# Antibody Fv design against ribosomal protein uS17c

The target was small ribosomal subunit protein uS17c from Cyanidium caldarium.

Target sequence (residues cited without a prefix): MSAKEIIGIVITKSLDKTAIVKTQSKSSHERYVKIIKKVKKYTVHDRENISRVGDKVIILQTRPLSKTKRWVIKSIL

Starting Fv (H: for heavy, L: for light, each chain numbered sequentially): VH: EVQLVESGGGLVQPGGSLRLSCAASGYTFTDYILHWVRQAPGKGLEWVGYNYAGFDYTNYNEKFKGRFTISSDKSKNTAYLQMNSLRAEDTAVYYCSRDTINRGFPYWGQGTLVTVSS VL: DIQMTQSPSSLSASVGDRVTITCRASQAISRLLAWYQQKPGKAPKLLIYSASTLQTGVPSRFSGSGSGTDFTLTISSLQPEDFATYYCQESFSSSYTFGQGTKVEIK

In silico complex, binder last:
């Protein structure tokens, strides 16, 4: 199974070893939809607490699980 | 101290199979990605793939998909590279290496030589 | 896939020389670039990570610079133990691509 990697911005670090990351992708049709629906948020594991709010990061989808997807910090840009 | 020790290299005929092992110690095996990197004689480094044992996850250089399988055994702190349908061009020293987030690959094993020859 | 091109492929230099090796990525990789030194029969040794950060235990004569697509490794005063092959590596993509290497030989 291939890794899926996406780029986003850390917006919250309220929990230990956990970051909330907002994506930067846009759709060509989003001018007809509220701006907040263009944005996806991910709960991301930051084992080393290396990220900070405002960081641009690459997050890695490790493997689909039966309940939830999992994401980890791969790199800070 | 972090130590990685590869084993299982040797001489194999084309079309054959071989499983390499990378025994890891000195760190929590499930917390880090372990990479396989190879180097043909006189050539440069080539990334093969990785295993993220804590998430039971692998990723591959597209070149090797279908022939190589990366896995691990968490109870033995050991990663594996299963190579099938071997060709002469797979002759190389195979290294395992552990990355660190944003800090490259600071830990390498000594390598194990695979020779594919009739 | 990202292509990583090093220049030059080889060079000859004398002890005390300033040596510069460049690495160009086929697309922007931010600062996610590492440099390695490899001597014959040995595993690669990490020198520089995140384009410019010196790995612990690496002599200060080594330095790295760059961001985006163009990166440089500099050895300010070449020492006898620095004759080796040098590789860059990107960690931006899922392919972890190495450059082809630069062999530094004694003149």
């Amino acid at each position: 199974m291939s890794a899926k990697e996406i780029i986003g911005i850390v917006i919250t670090k309220s929990l230990d070893k956990t970051a909330i990351v907002k994506t930067q992708s846009k759709s060509s049709h989003e001018r007809y939809v509220k701006i907040i629906k263009k944005v996806k948020k991910y709960t991301v594991h930051d084992r080393e607490n290396i990220s900070r709010v405002g960081d641009k990061v690459i997050i890695l989808q490790t493997r689909p699980l039966s309940k939830t997807k999992r994401w980890v910090i791969k790199s800070i840009l | 101290e972090v130590q990685l020790v590869e084993s299982g290299g040797g001489l194999v005929q084309p079309g054959g199979s071989l499983r390499l092992s990378c025994a890891a110690s000195g760190y929590t095996f499930t917390d880090y990605i372990l990479h396989w990197v190879r180097q043909a004689p006189g050539k440069g480094l080539e990334w093969v793939g990785y295993n993220y044992a804590g998430f039971d996850y692998t990723n591959y250089n597209e070149k090797f998909k279908g022939r190589f399988t990366i896995s691990s055994d968490k109870s033995k702190n050991t990663a594996y590279l299963q190579m099938n349908s071997l060709r002469a061009e797979d002759t190389a020293v195979y290294y395992c290496s552990r990355d660190t987030i944003n800090r490259g690959f600071p830990y390498w094993g000594q390598g194990t030589l695979v020779t594919v020859s009739s | 896939d990202i292509q990583m091109t090093q220049s030059p492929s080889s060079l000859s230099a004398s002890v005390g020389d300033r040596v510069t090796i460049t690495c160009r990525a086929s697309q922007a990789i931010s600062r996610l670039l590492a440099w390695y030194q490899q001597k014959p029969g040995k595993a690669p040794k990490l020198l520089i990570y995140s384009a410019s950060t010196l790995q612990t235990g690496v002599p200060s004569r080594f330095s790295g610079s760059g961001s985006g697509t163009d990166f440089t490794l500099t050895i300010s005063s070449l020492q006898p133990e620095d004759f080796a092959t040098y590789y860059c590596q990107e960690s931006f993509s899922s392919s972890y691509t190495f450059g082809q290497g630069t062999k530094v030989e004694i003149k």

All structures and outcomes here were computed, and none was tested experimentally.

## CDR-H2 and the light-chain loops

Candidate 1 had asparagine in place of H:Tyr50, tryptophan in place of H:Phe55, proline in place of L:Leu32 and tyrosine in place of L:Phe92. It ended up with worse predicted binding than the starting design, which remained the reference. Originally, H:Phe55 rested on Thr62, Arg70 and Val72, L:Leu32 on Ser75 and Leu77, and L:Phe92 on Ile58 and Leu77, while H:Tyr50 hardly reached the target. The variant could not be placed reliably, and no single change could be blamed.

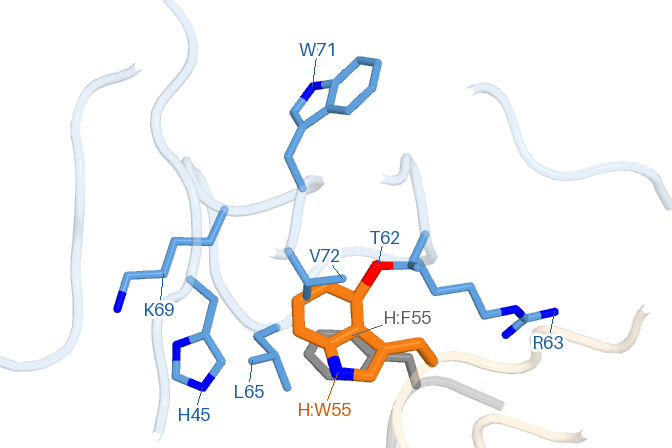
Tryptophan in place of H:Phe55 near Thr62, Leu65 and Val72, with the old side chain gray, the new one orange and target residues blue. These views use one predicted model apiece and draw its polar contacts as dashes; a bond that most other predictions lack is treated as absent in the text.

In candidate 2, glycine in place of L:Ser91 was predicted to be detrimental to binding. The serine only grazed Lys74 and Ser75, and the variant had no dependable pose. Contacts did not explain the loss, though glycine may have loosened CDR-L3.

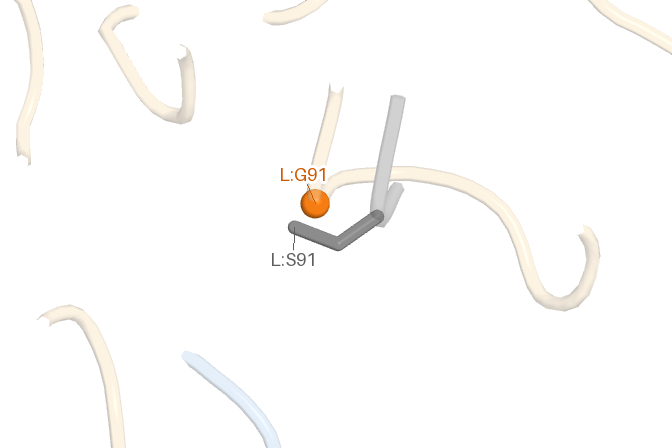
Glycine in place of L:Ser91, with no target residue close enough to draw.

Candidate 3 combined glutamate in place of H:Asp56, aspartate in place of H:Tyr57, glutamine in place of L:Leu32 and valine in place of L:Ser91. Predicted effect on binding: unfavorable. H:Tyr57 had lain against Ala3, Thr62 and Arg63 and hydrogen-bonded to the backbone of Ser2 and Ala3. More polar residues there and at L:32 may have cost packing, but the new contacts were unresolved.

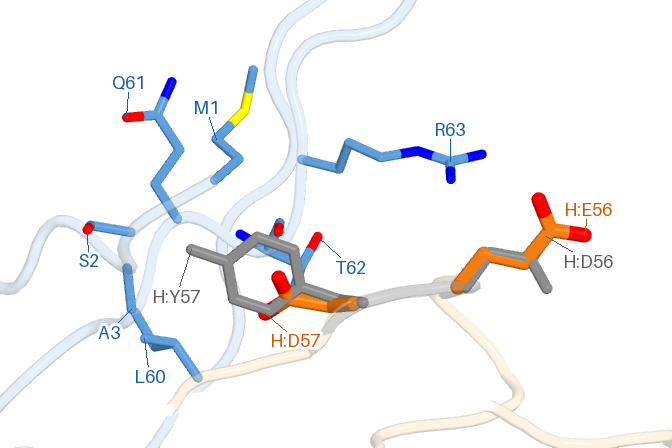
Aspartate in place of H:Tyr57 and glutamate in place of H:Asp56, overlaid on the reference pose near Ala3, Thr62 and Arg63.

Candidate 4, with isoleucine in place of L:Ser30, was expected to bind more weakly than the reference. Serine had sat against Leu77, whereas the variant found no convincing binding position. Hydrophobicity alone was apparently not enough beside that leucine.

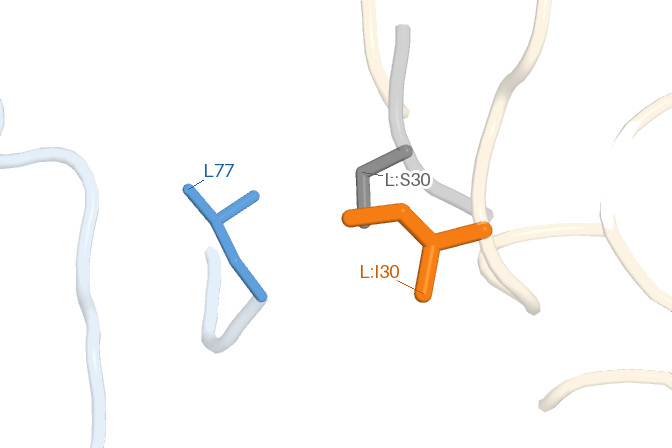
Isoleucine in place of L:Ser30, beside Leu77.

Candidate 5, with leucine in place of H:Tyr50 and tryptophan in place of L:Leu32, was flagged by the prediction as probably looser than the reference. H:Tyr50 had only brushed Ala3 and Leu60. Tryptophan may have been too bulky for the leucine's spot against Ser75 and Leu77, but the pose was uncertain and the effects inseparable.

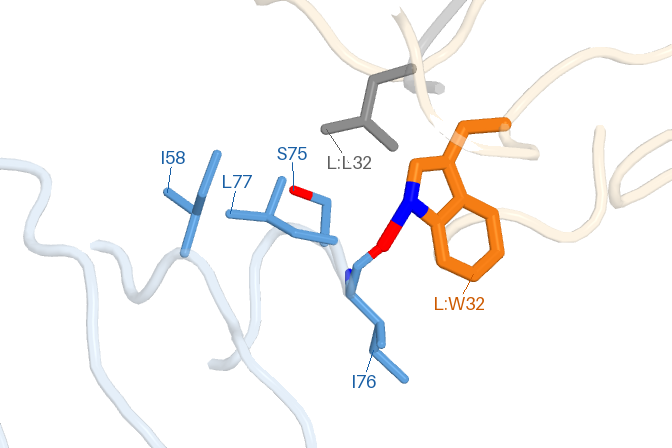
Tryptophan in place of L:Leu32, near Ile58, Ser75 and Leu77.

## The heavy-chain loops

As for candidate 6, with methionine in place of H:Tyr57, predicted binding improved, and it became the reference. The tyrosine's hydrogen bonds to the target's N-terminus gave way to methionine packing along Leu60, Gln61 and Thr62. A flexible, nonpolar side chain probably fitted this strand better than the ring had.

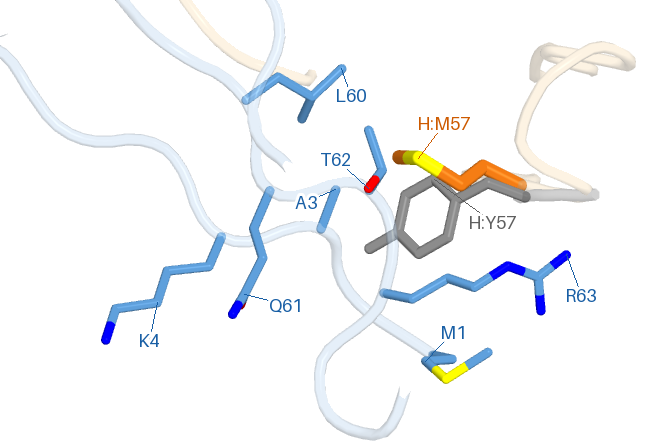
Methionine in place of H:Tyr57, near Ala3, Leu60, Gln61 and Thr62.

Candidate 7 carried isoleucine in place of H:Tyr50, valine in place of H:Phe55, tyrosine in place of H:Thr100 and leucine in place of H:Ile101. For predicted binding, the set was severely detrimental. H:Ile101 had nestled against Arg47, Glu48 and Ile50, its backbone hydrogen-bonded to Glu48, and H:Phe55 had covered Thr62 and Val72. Both patches may have been disturbed, though no trustworthy pose showed how.

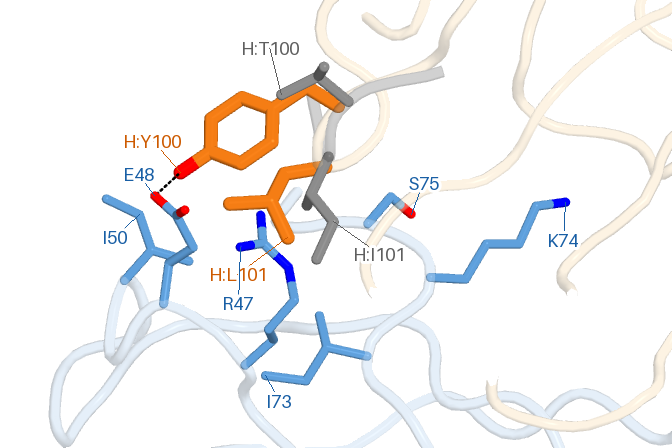
Leucine in place of H:Ile101 and tyrosine in place of H:Thr100, near Arg47, Glu48 and Ile50.

Candidate 8 had tyrosine in place of both H:Asp31 and H:Ile101, valine in place of H:Phe55 and serine in place of H:Asn102. Predicted effect on binding: essentially none, so the reference stayed. H:Tyr31 lay on Arg47 and Glu48, and H:Val55 on Thr62 and Leu65. H:Tyr101 shifted toward Ile73 and Ser75 and took over the asparagine's hydrogen bonding to the Ile76 backbone, while H:Ser102 bonded to Ser75. Elsewhere, Arg47 lost its hydrogen bond with H:Tyr52 and its salt bridge with H:Asp99. Gains and losses seemed to cancel.

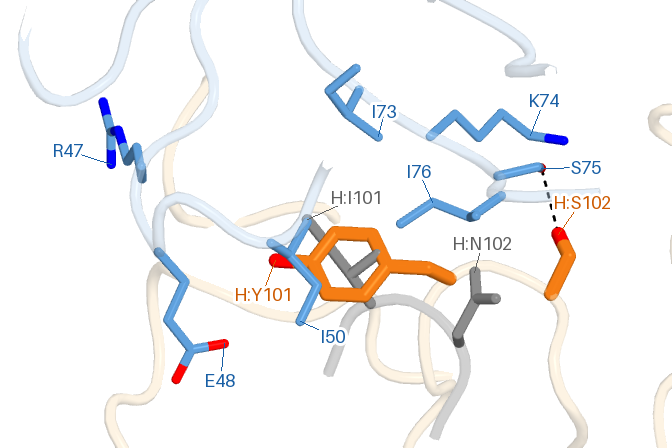
Tyrosine in place of H:Ile101 and serine in place of H:Asn102, near Ile50, Ser75 and Ile76.

Candidate 9, with glutamine in place of H:Asp99 and tyrosine in place of H:Asn102, was expected to bind far more weakly than the reference. It removed a charge paired with Arg47 and put a large ring where asparagine had bonded to the Ile76 backbone. Its binding position was unclear. Since candidate 8 had tolerated losing that salt bridge, crowding at H:102 was a plausible contributor.

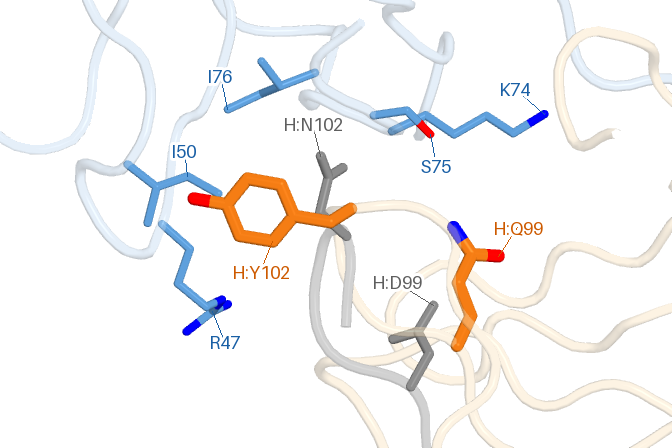
Tyrosine in place of H:Asn102 and glutamine in place of H:Asp99, near Arg47, Ser75 and Ile76.

Candidate 10 brought valine in place of H:Tyr50, lysine in place of H:Tyr52, alanine in place of H:Met57 and aspartate in place of H:Asn102. The prediction flagged it as probably much looser than the reference. No reliable complex emerged, but lysine could have repelled Arg47, alanine lacked methionine's reach toward Leu60, and aspartate could not donate a side-chain hydrogen bond as asparagine could.

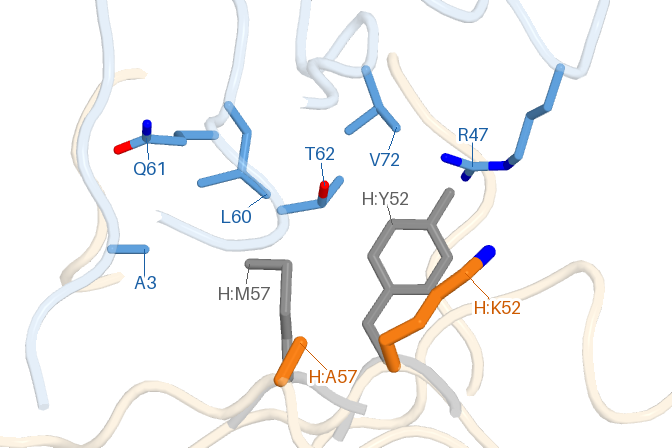
Alanine in place of H:Met57 and lysine in place of H:Tyr52, overlaid on the reference pose near Arg47, Leu60 and Thr62.

## Around Arg47 and Leu77

Candidate 11, with aspartate in place of H:Tyr52 and tyrosine in place of L:Ser30, ended up with better predicted binding and became the reference. At H:52, a hydrogen bond to Arg47 became a salt bridge. H:Phe55 also gained contact with that arginine, while H:Asp99 lost its salt bridge and H:Ile101 its packing there. L:Tyr30 kept the Leu77 contact and reached Lys56 with a hydrogen bond. Either change could have carried the gain.

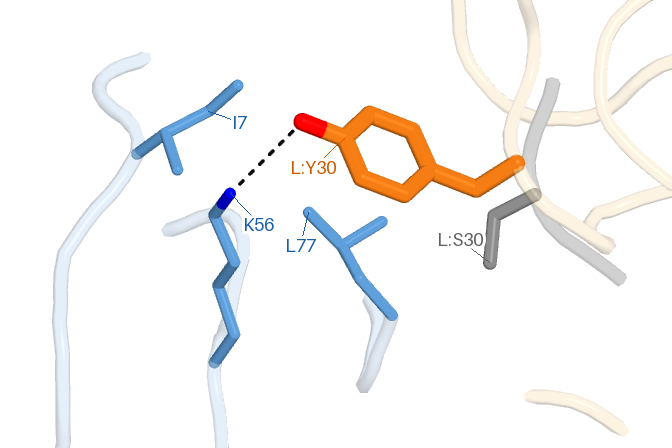
Tyrosine in place of L:Ser30, near Ile7, Lys56 and Leu77.

Candidate 12 had histidine in place of H:Tyr32, tyrosine in place of H:Phe55, serine in place of H:Thr100 and lysine in place of L:Arg31. For predicted binding, the set was beneficial, and all four were carried forward. H:Tyr55 preserved the ring's packing on Arg47, Thr62, Leu65 and Val72 and added a hydrogen bond to His45. H:Ser100 bonded to Glu48, where threonine had made no lasting contact. H:His32 stayed against Glu48, and L:Lys31 remained peripheral. The added hydrogen bonds offered a likely explanation, though neither was isolated.

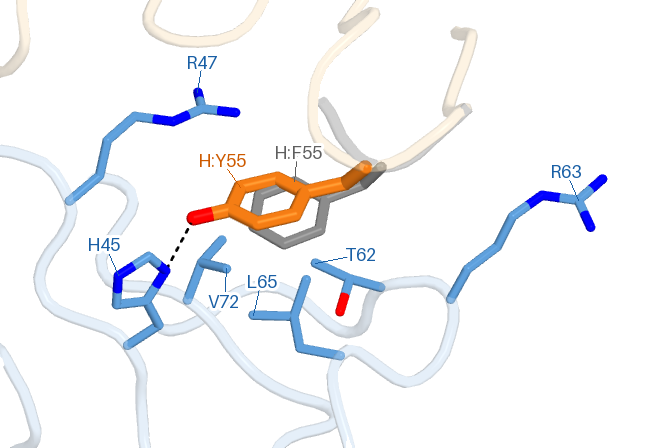
Tyrosine in place of H:Phe55, near His45, Arg47, Thr62 and Val72.

Candidate 13 put glutamine in place of both H:Thr30 and L:Tyr30. Predicted effect on binding: unfavorable. H:Gln30 made a backbone hydrogen bond to Arg47, which threonine had only skimmed, and L:Gln30 still met Leu77. These contacts did not account for the decline.

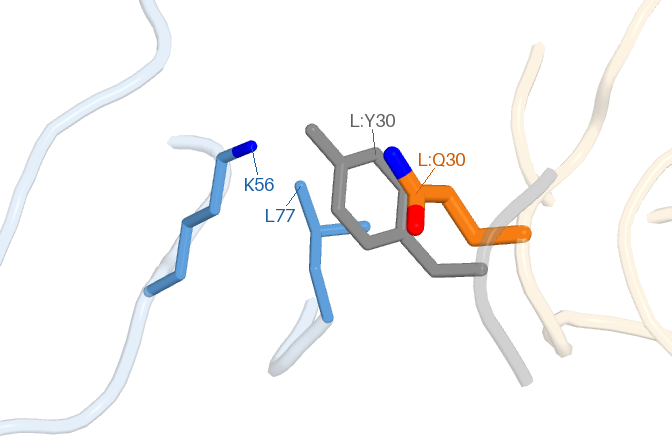
Glutamine in place of L:Tyr30, near Lys56 and Leu77.

Candidate 14, with asparagine in place of L:Leu32, was expected to bind more weakly than the reference. Leucine had pressed against Ser75 and Leu77, which asparagine scarcely reached. A new hydrogen bond from L:Ser94 to Glu5 apparently could not repay the lost nonpolar packing.

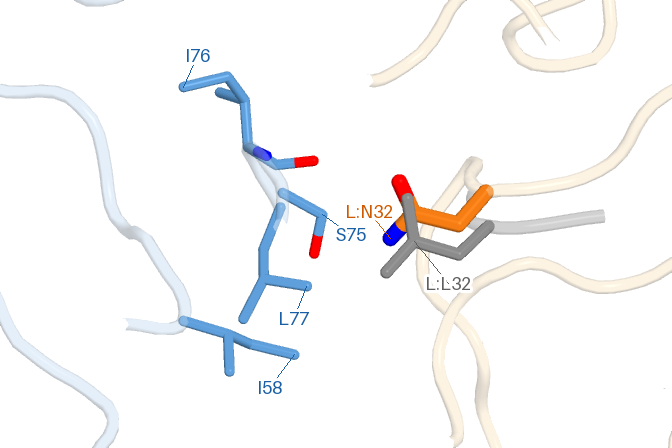
Asparagine in place of L:Leu32, near Ser75, Ile76 and Leu77.

Candidate 15, with aspartate in place of L:Ser95, was flagged as probably indistinguishable from the reference in predicted binding and was not kept. Neither residue held a contact with the target, so the charge presumably had little to act on.

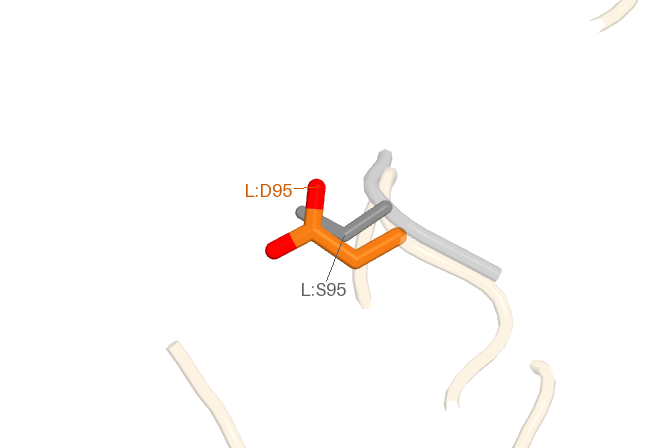
Aspartate in place of L:Ser95, with no target residue near enough to show.

As for candidate 16, with glutamate in place of H:Asp31 and alanine in place of H:Ile33, predicted binding improved, and both changes were kept. H:Glu31 retained the backbone hydrogen bond to Arg47, and H:Ala33 touched that residue as lightly as isoleucine had. Those contacts left the gain unexplained, although the H:Tyr55 hydrogen bond moved from His45 to Arg47, suggesting an indirect adjustment.

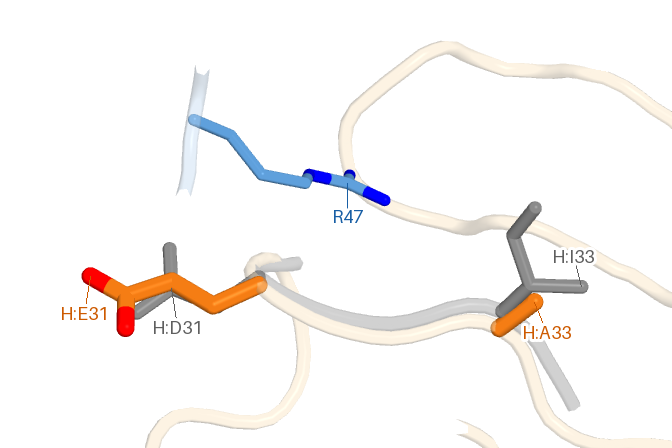
Glutamate in place of H:Asp31 and alanine in place of H:Ile33, beside Arg47.

## The whole interface

Candidate 16 was the best overall and was predicted to bind far better than the starting design, with moderate confidence in its modelled interface.

Final Fv: VH: EVQLVESGGGLVQPGGSLRLSCAASGYTFTEHALHWVRQAPGKGLEWVGYNDAGYDMTNYNEKFKGRFTISSDKSKNTAYLQMNSLRAEDTAVYYCSRDSINRGFPYWGQGTLVTVSS VL: DIQMTQSPSSLSASVGDRVTITCRASQAIYKLLAWYQQKPGKAPKLLIYSASTLQTGVPSRFSGSGSGTDFTLTISSLQPEDFATYYCQESFSSSYTFGQGTKVEIK

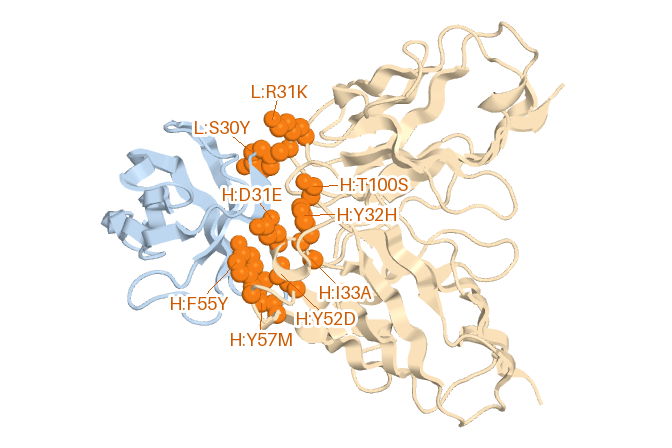
The final complex, with the target pale blue, the binder pale orange and side chains that differ from the start as orange spheres.

The predictions favored surrounding Arg47 with an acid at H:52, backbone hydrogen bonds from H:30 and H:31, and a tyrosine at H:55 that also covered Thr62, Leu65 and Val72. Against Leu60 and Thr62 they favored flexible, nonpolar methionine at H:57, the only gain traced to a single change. The preferred CDR-H3 offered a small hydroxyl at H:100 for Glu48, isoleucine at H:101 for Glu48 and Ile50, and a compact hydrogen-bonding residue at H:102 for the Ile76 backbone.

On the light chain, the predictions favored enclosing Leu77 with the aromatic and aliphatic side chains of L:Tyr30, L:Leu32 and L:Phe92, while the backbone of L:92 and L:93 held Lys74.

They disfavored asparagine at L:32, isoleucine at L:30 and glycine at L:91, each tested alone. Lysine at H:52, aspartate or alanine at H:57, tyrosine or aspartate at H:102, and every tested replacement of H:Tyr50 appeared only in poorer combinations, so the case for avoiding each was less certain.